Student: The target is the DUF433 domain-containing protein from Humisphaera borealis.

Target sequence: MTRAEKAQLLTRVAADLAMEPEQPATPVASAIRKTPGVAGGDACIRNTRIAVWTLVQLKKLGRTEAQLLADFQGLTRDDLDAAWTYYRDHTSEIEEAILAEAREG

Starting nanobody, numbered sequentially along the chain: DVQLVESGGGVVQPGGSLRLSCVASGYTSSSYYPGWYRQAPGKEREKVAHILSPDYIIYADSAKGRFTISRDESKNTVYLQMNSLRPEDTAAYYCRARDLITGESYWGQGTLVTVSS

Backbone model:
């Protein structure tokens, strides 16, 4: 590999590593959805089955945000920010969902 | 591979105390929440206590005020301290860990507690 080719590869790797989630984030207000038939209607990230209460409970158990991003394929920083905003604004709803999980399990 | 091993069961007189232990391997405590269940002969398995988070612990009504669940993260061990034991506490006691990422539950083999005069 020539010196120029090595430099090109390093530039591409650096660009790839510098990219936080490639896609623009969904606006925070619209990132949390309740969809009938999805996760029992719980508040979820966008159109996924990743419930806000699950993320909150994992955080309470000591999971870091970096770990959460690795745990769930496709989860972004903006998704987490939306989840924390939703939890702040809907605390009773989310805490009750965590309690309901304990009664179910 | 998640494994749970309970210990500390035995025979005790009414009013006595026992401390159950559950040693876990194959998981990190930050993705699982632990709990204790029990099953008396001829009865359905019932919840006893759960640690939902460090600041949120749930007890069954039958356990409140007498039993204490706790966790030592450095030893990956969950305890159930049972005080003021009654004959109706006689049961096989099971440790459970629920994985919040996958939704799977893992169970120990159980430890027998007998409360009799």
């Amino acid at each position: 590999m020539t010196r120029a080719e090595k430099a090109q590869l390093l530039t591409r790797v650096a660009a790839d590593l510098a990219m936080e989630p490639e896609q623009p984030a969904t606006p925070v207000a619209s990132a949390i959805r309740k969809t009938p038939g999805v996760a029992g209607g719980d508040a979820c990230i966008r159109n996924t089955r990743i419930a806000v209460w699950t993320l909150v409970q994992l955080k309470k158990l000591g999971r870091t945000e970096a770990q959460l991003l690795a745990d769930f394929q496709g989860l972004t920083r903006d998704d987490l920010d939306a989840a924390w905003t939703y939890y702040r604004d809907h605390t009773s709803e989310i805490e009750e969902a965590i309690l309901a999980e304990a009664r179910e399990g | 591979d998640v494994q749970l091993v309970e210990s500390g069961g035995g025979v005790v007189q009414p009013g006595g105390s026992l401390r159950l232990s559950c040693v876990a391997s194959g998981y990190t405590s930050s993705s699982y929440y632990p709990g204790w269940y029990r099953q008396a002969p001829g009865k359905e398995r019932e919840k006893v206590a759960h640690i939902l988070s460090p600041d949120y612990i749930i007890y069954a009504d039958s356990a409140k005020g007498r039993f204490t669940i706790s966790r030592d993260e450095s030893k990956n061990t969950v305890y159930l301290q049972m005080n003021s034991l009654r004959p109706e506490d006689t049961a096989a006691y099971y440790c459970r860990a629920r994985d919040l990422i996958t939704g799977e539950s893992y169970w120990g083999q159980g430890t027998l507690v007998t409360v009799s005069s």

Tutor: All structures and binding effects here are computed estimates that only experiments could confirm.

Student: The first step changes the binder's Arg96 to Gln and Arg98 to Lys. What happens?

Tutor: Both sit in CDR3. Arg96 hydrogen-bonds to the backbone of target Gly105, while Arg98 lies against target Glu101 and forms a salt bridge with it. The pair is predicted to weaken binding. Lys98 keeps the bridge, but Gln96 only grazes Gly105, and binder Tyr37 loses its bond there too. A looser hold on the target's chain end may be responsible.

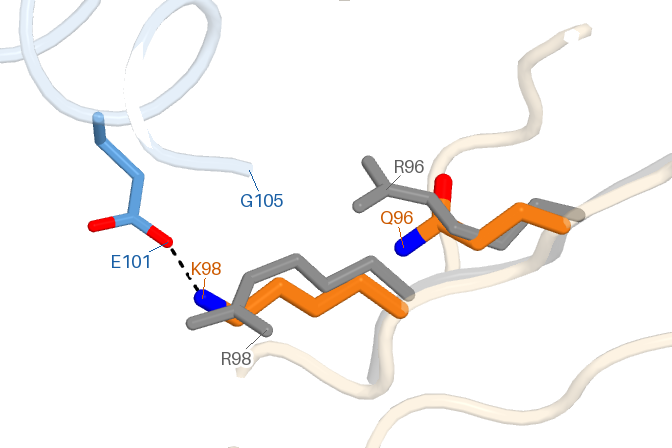
Arg96 to Gln and Arg98 to Lys near target Glu101 and Gly105, with old side chains gray, new ones orange and target residues blue. Throughout, dashed lines are the polar contacts of just the one model drawn; the discussion ignores those that don't recur across predictions.

Student: What about binder Arg98 to Asp, at that bridge to target Glu101?

Tutor: It is far inferior by the score, with no reliable pose. Aspartate would put one negative charge beside another, probably turning attraction into repulsion.

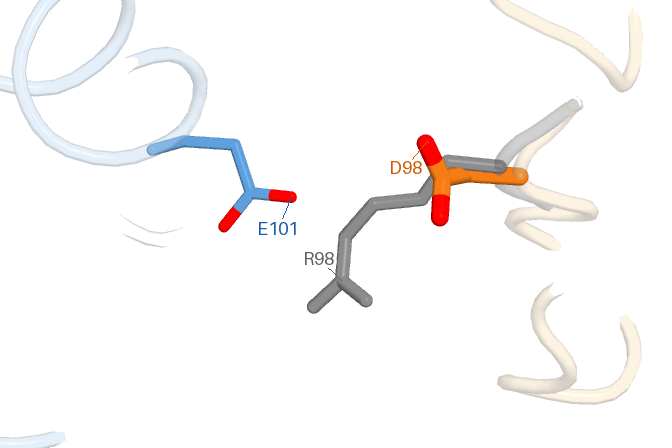
Arg98 to Asp beside target Glu101, overlaid on the parent's pose.

Student: Binder Ile101 in CDR3 rests on target Leu58, Asp71 and Phe72. How does Ile101 to Leu fare?

Tutor: The score is essentially unchanged, so the parent stays. Leucine touches the same residues, suggesting that this largely hydrophobic patch accepts either shape.

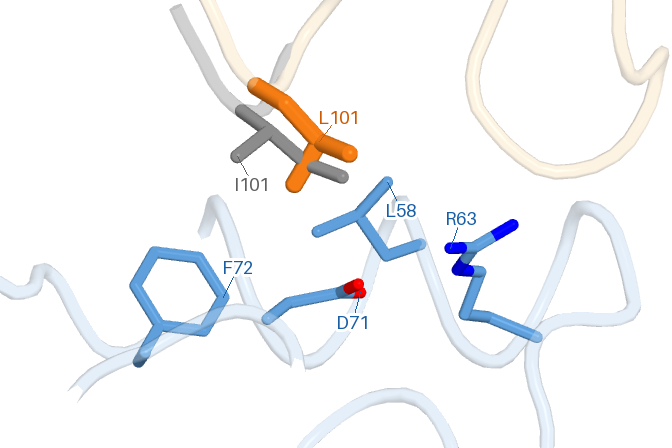
Ile101 to Leu among target Leu58, Arg63, Asp71 and Phe72.

Student: And Tyr33 to Arg in the binder's CDR1?

Tutor: The tyrosine touches target Leu61 and Glu101, hydrogen-bonding to the latter. The replacement is predicted to strengthen binding and becomes the parent. Arg33 forms a salt bridge with Glu101 and contacts target Ala102, so a second positive partner for the glutamate seems useful in this setting.

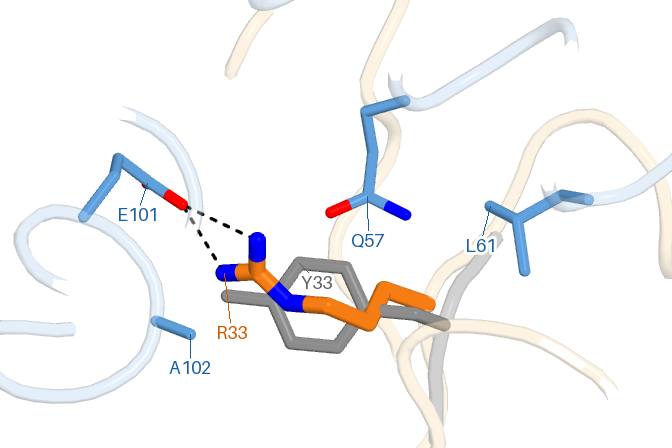
Tyr33 to Arg with target Gln57, Leu61, Glu101 and Ala102.

Student: Suppose we change binder Arg33 to Lys and Ile58 to Val?

Tutor: Arg33 has the contacts just described, and Ile58, in CDR2, only brushes target Leu99. By the score, this variant is inferior. Lys33 retains the bridge and bonds to the backbone of target Glu101 and Glu104, while Val58 meets target Ala102 and Arg103. However, the pose shifts, and the binder's framework Lys47 loses its bond to Ala102. That rearrangement may outweigh the gains.

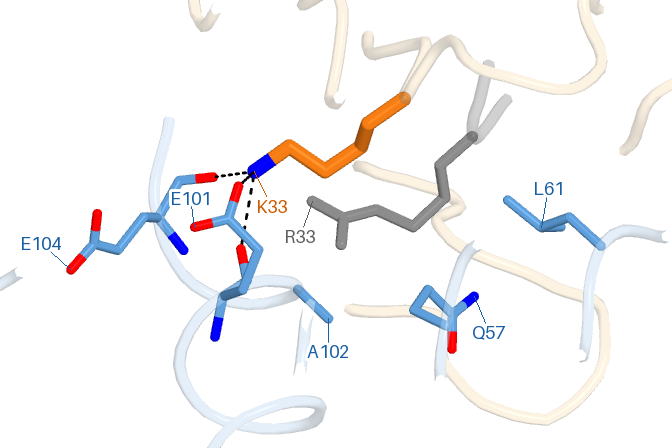
Arg33 to Lys with target Gln57, Leu61, Glu101, Ala102 and Glu104.

Student: What do binder Ser31 to Thr and Asp99 to Ser do?

Tutor: Ser31, in CDR1, leans on target Arg63, and Asp99, in CDR3, has no lasting target contact. Together the replacements are predicted to weaken binding. Both positions behave as before, but binder Ile101 leaves target Leu58. An indirect change in loop shape is possible, though the contacts don't establish a cause.

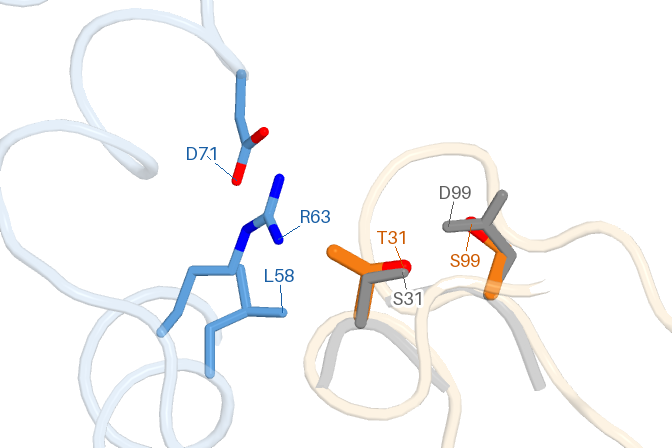
Ser31 to Thr and Asp99 to Ser near target Leu58, Arg63 and Asp71.

Student: Binder Arg98 still touches and pairs with target Glu101. What if we change Arg98 to Ile?

Tutor: Predicted binding weakens greatly, and no dependable pose emerges. Isoleucine cannot form a salt bridge, so the loss at this position seems to go beyond the repulsion aspartate would cause.

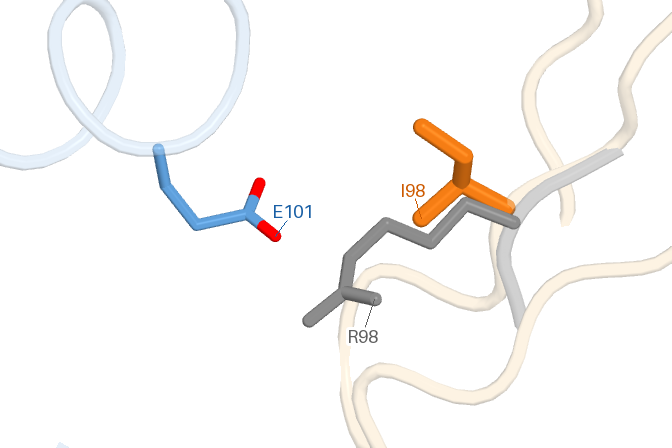
Arg98 to Ile beside target Glu101, overlaid on the parent's pose.

Student: How about binder Arg33 to Tyr together with Ile58 to Thr?

Tutor: In the parent, Arg33 engages target Glu101 and Ala102, while Ile58 skims target Leu99. The combination is superior by the score and is carried forward. Tyr33 again hydrogen-bonds to Glu101. Thr58 contacts Ala102 and target Arg103 and bonds to the Ala102 backbone, as binder His50 now does too. With Tyr33 restored, only Thr58 differs from the start, so the gain over that design belongs to threonine. Its hydroxyl likely offers the backbone a partner that isoleucine cannot.

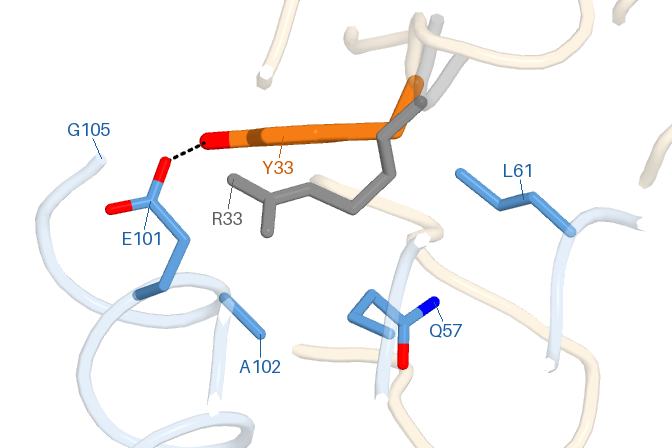
Arg33 to Tyr with target Gln57, Leu61, Glu101, Ala102 and Gly105.

Student: What follows from binder Leu52 to Ile and Leu100 to Tyr?

Tutor: Leu52, in CDR2, touches target Gln57, Glu101 and Ala102, and its backbone bonds to Gln57. Leu100, in CDR3, nestles against target Trp53, Gln57, Leu58 and Glu101. This step is predicted to weaken binding sharply, leaving the pose uncertain. Different branching at 52 or a bulky ring at 100 could spoil the fit, but their effects can't be separated.

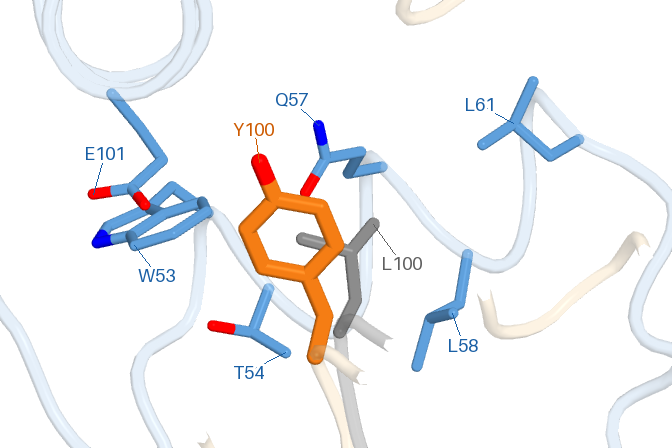
Leu100 to Tyr among target Trp53, Thr54, Gln57, Leu58, Leu61 and Glu101.

Student: And binder Tyr33 to Arg with Tyr56 to Phe?

Tutor: Tyr33 bonds to target Glu101. Tyr56, in CDR2, bonds to target Lys60 and lies against it and target Glu95, Ile98 and Leu99. The result is much inferior by the score. Arg33 bridges to Glu101 and bonds to target Gln57, but Phe56 lacks the Lys60 bond and Leu99 contact, and binder Lys47 loses its bonds to target Ala102 and Arg103. The missing hydroxyl may matter, or arginine may suit this parent less well.

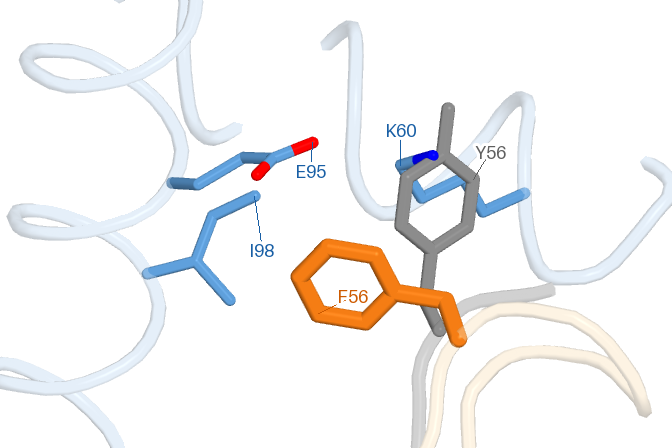
Tyr56 to Phe near target Lys60, Glu95 and Ile98, with the parent overlaid on the new pose.

Student: In this parent, binder Arg98 bridges to target Glu101 and touches target Gly105. What about Arg98 to Leu?

Tutor: A large weakening of binding is predicted, with no trustworthy pose. As with aspartate and isoleucine, the likely problem is losing a long, positively charged side chain opposite the glutamate.

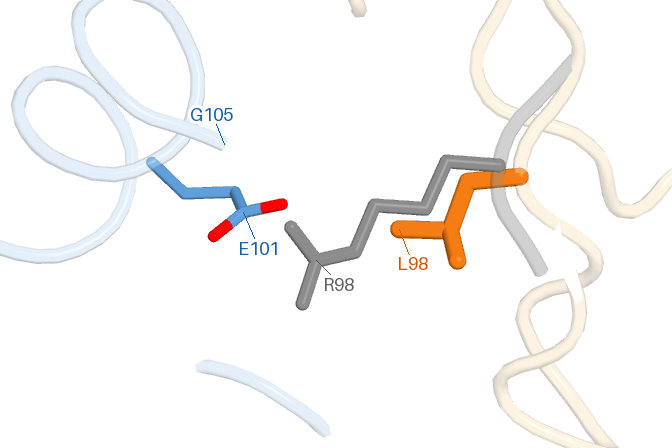
Arg98 to Leu near target Glu101 and Gly105, overlaid on the parent's pose.

Student: Binder Tyr33 rests against target Glu101 and bonds to it. How does Tyr33 to Lys do alone?

Tutor: The score makes it far inferior. Lysine gains a salt bridge to Glu101 and bonds to the backbone of Glu101 and target Glu104, yet binder Lys47 and His50 both release the backbone of target Ala102. Positive charge evidently isn't sufficient at 33, perhaps because it can disturb neighboring contacts.

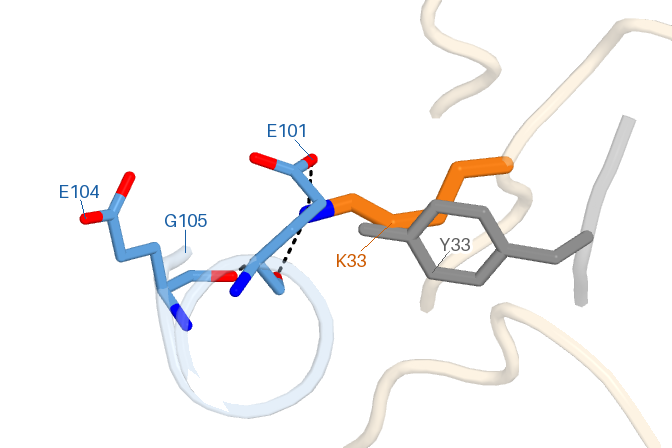
Tyr33 to Lys with target Glu101, Glu104 and Gly105.

Student: What happens with binder Leu52 to Phe and Tyr56 to Asp?

Tutor: Leu52 sits against target Gln57, Glu101 and Ala102, while Tyr56 spans target Lys60, Glu95, Ile98 and Leu99. The replacements are predicted to weaken binding considerably. Phe52 adds Ile98 to its contacts but loses the backbone bond to Gln57, and Asp56 only grazes Leu99 and Ala102. Giving up tyrosine's broad coverage is a plausible cost, though Phe52 may contribute.

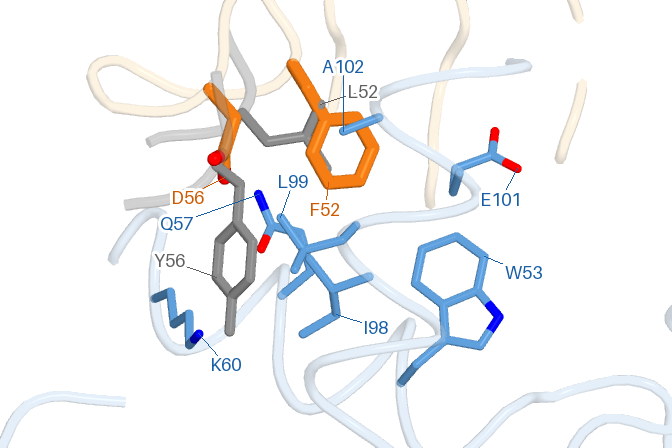
Leu52 to Phe and Tyr56 to Asp near target Gln57, Lys60, Ile98, Leu99, Glu101 and Ala102.

Student: And Ser29 to Ala with Tyr33 to Phe, both in the binder's CDR1?

Tutor: Ser29 lightly touches target Arg63, and Tyr33 bonds to target Glu101. This pair is inferior by the score. Ala29 makes no stable contact, and Phe33 lies against Glu101 and target Ala102 and Gly105 without a hydrogen bond. Binder Lys47 and Leu52 also lose bonds, to Ala102 and target Gln57 respectively. Tyrosine's hydroxyl may help position the binder, but this step doesn't isolate it.

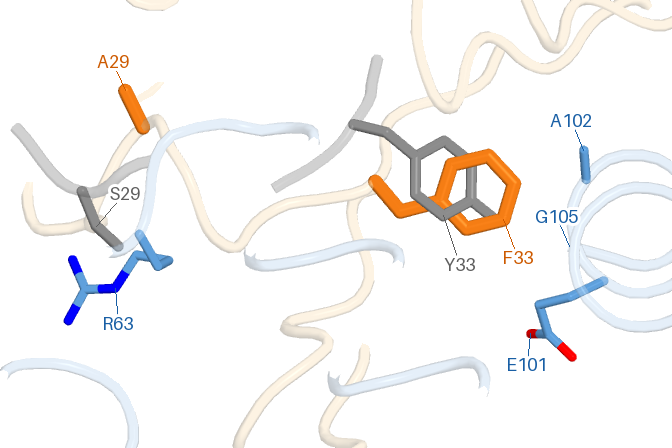
Ser29 to Ala and Tyr33 to Phe with target Arg63, Glu101, Ala102 and Gly105.

Student: Binder Ser30 in CDR1 just brushes target Leu58, Leu61, Gly62 and Arg63. What does Ser30 to Ile do?

Tutor: It is predicted to weaken binding severely. Ile30 finds no consistent contact, binder Tyr33 loses its bond to target Glu101, and binder Arg98 leaves target Gly105. The larger side chain may displace the loop, so even a light contact can matter.

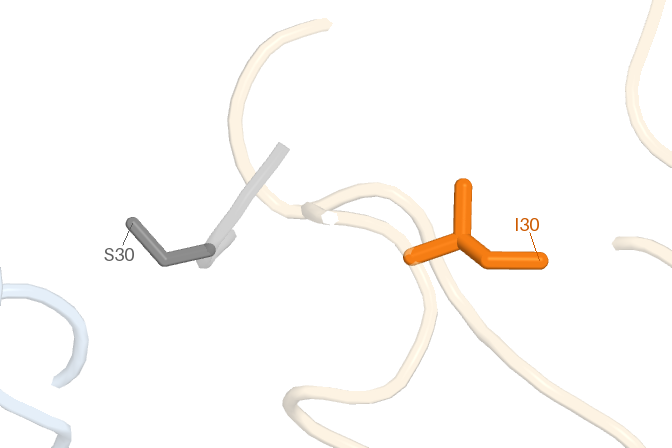
Ser30 to Ile, with the parent overlaid on the new pose and no target residue near enough to draw.

Student: What about binder Tyr33 to Arg with Arg96 to Tyr?

Tutor: These residues bond to target Glu101 and the backbone of target Gly105, respectively. The variant comes out inferior by the score. Arg33 bridges to Glu101 and bonds to Gly105 and target Gln57, and Tyr96 keeps a bond to Gly105. Meanwhile, binder His50 loses its Gly105 contact and its bond to target Ala102. The new contacts may come at the expense of more useful ones.

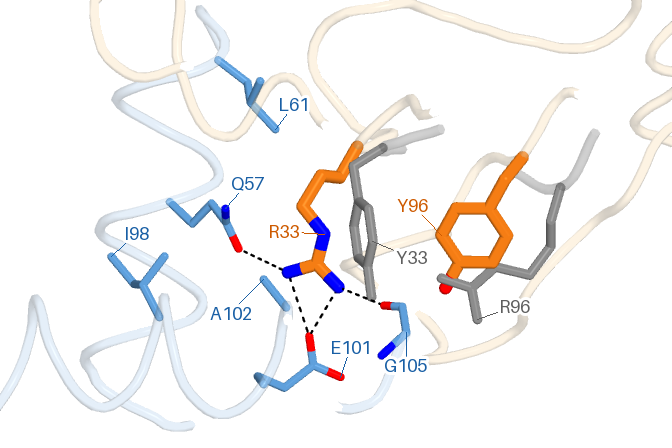
Tyr33 to Arg and Arg96 to Tyr near target Gln57, Glu101, Ala102 and Gly105.

Student: Which design is best overall?

Tutor: The one from step eight, which differs from the start only by Ile58 to Thr. It is far superior to the start by the score, although its predicted interface carries only moderate confidence.

Final sequence: DVQLVESGGGVVQPGGSLRLSCVASGYTSSSYYPGWYRQAPGKEREKVAHILSPDYITYADSAKGRFTISRDESKNTVYLQMNSLRPEDTAAYYCRARDLITGESYWGQGTLVTVSS

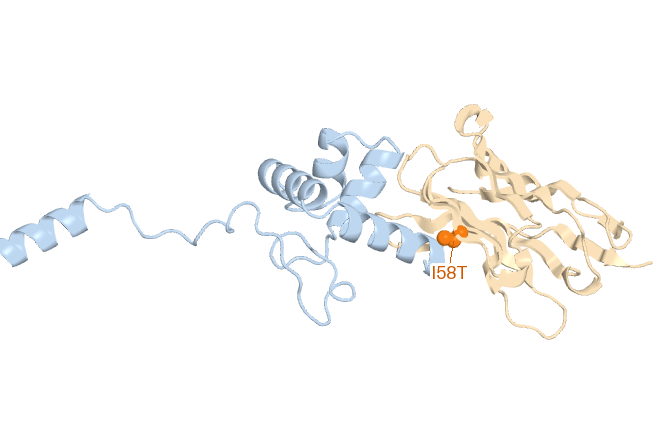
The final complex, with the target pale blue, the binder pale orange and the side chain changed from the start, Thr58, as orange spheres.

Student: So what does this target want from a binder?

Tutor: The predictions favor a long, positive side chain at binder position 98, preferably arginine, facing target Glu101. They also favor hydrogen bonds to the backbone from target Ala102 to Gly105, supplied by binder Lys47, His50, Thr58 and Arg96. With Thr58 present, tyrosine fares best among the residues tried at 33.

Hydrophobic contact comes from binder Leu52 and Leu100 around target Gln57, and from isoleucine or leucine at binder 101 against target Leu58 and Phe72. Binder Tyr56 offers both a ring for target Ile98 and Leu99 and a hydroxyl for target Lys60. Support for keeping 52, 56, 96 and 100 is less direct, since they changed only in pairs.

In the binder, the predictions argue against acidic or aliphatic residues at 98, lysine at 33 and isoleucine in place of the small Ser30, and against gaining a salt bridge at the cost of the bonds to the target's backbone.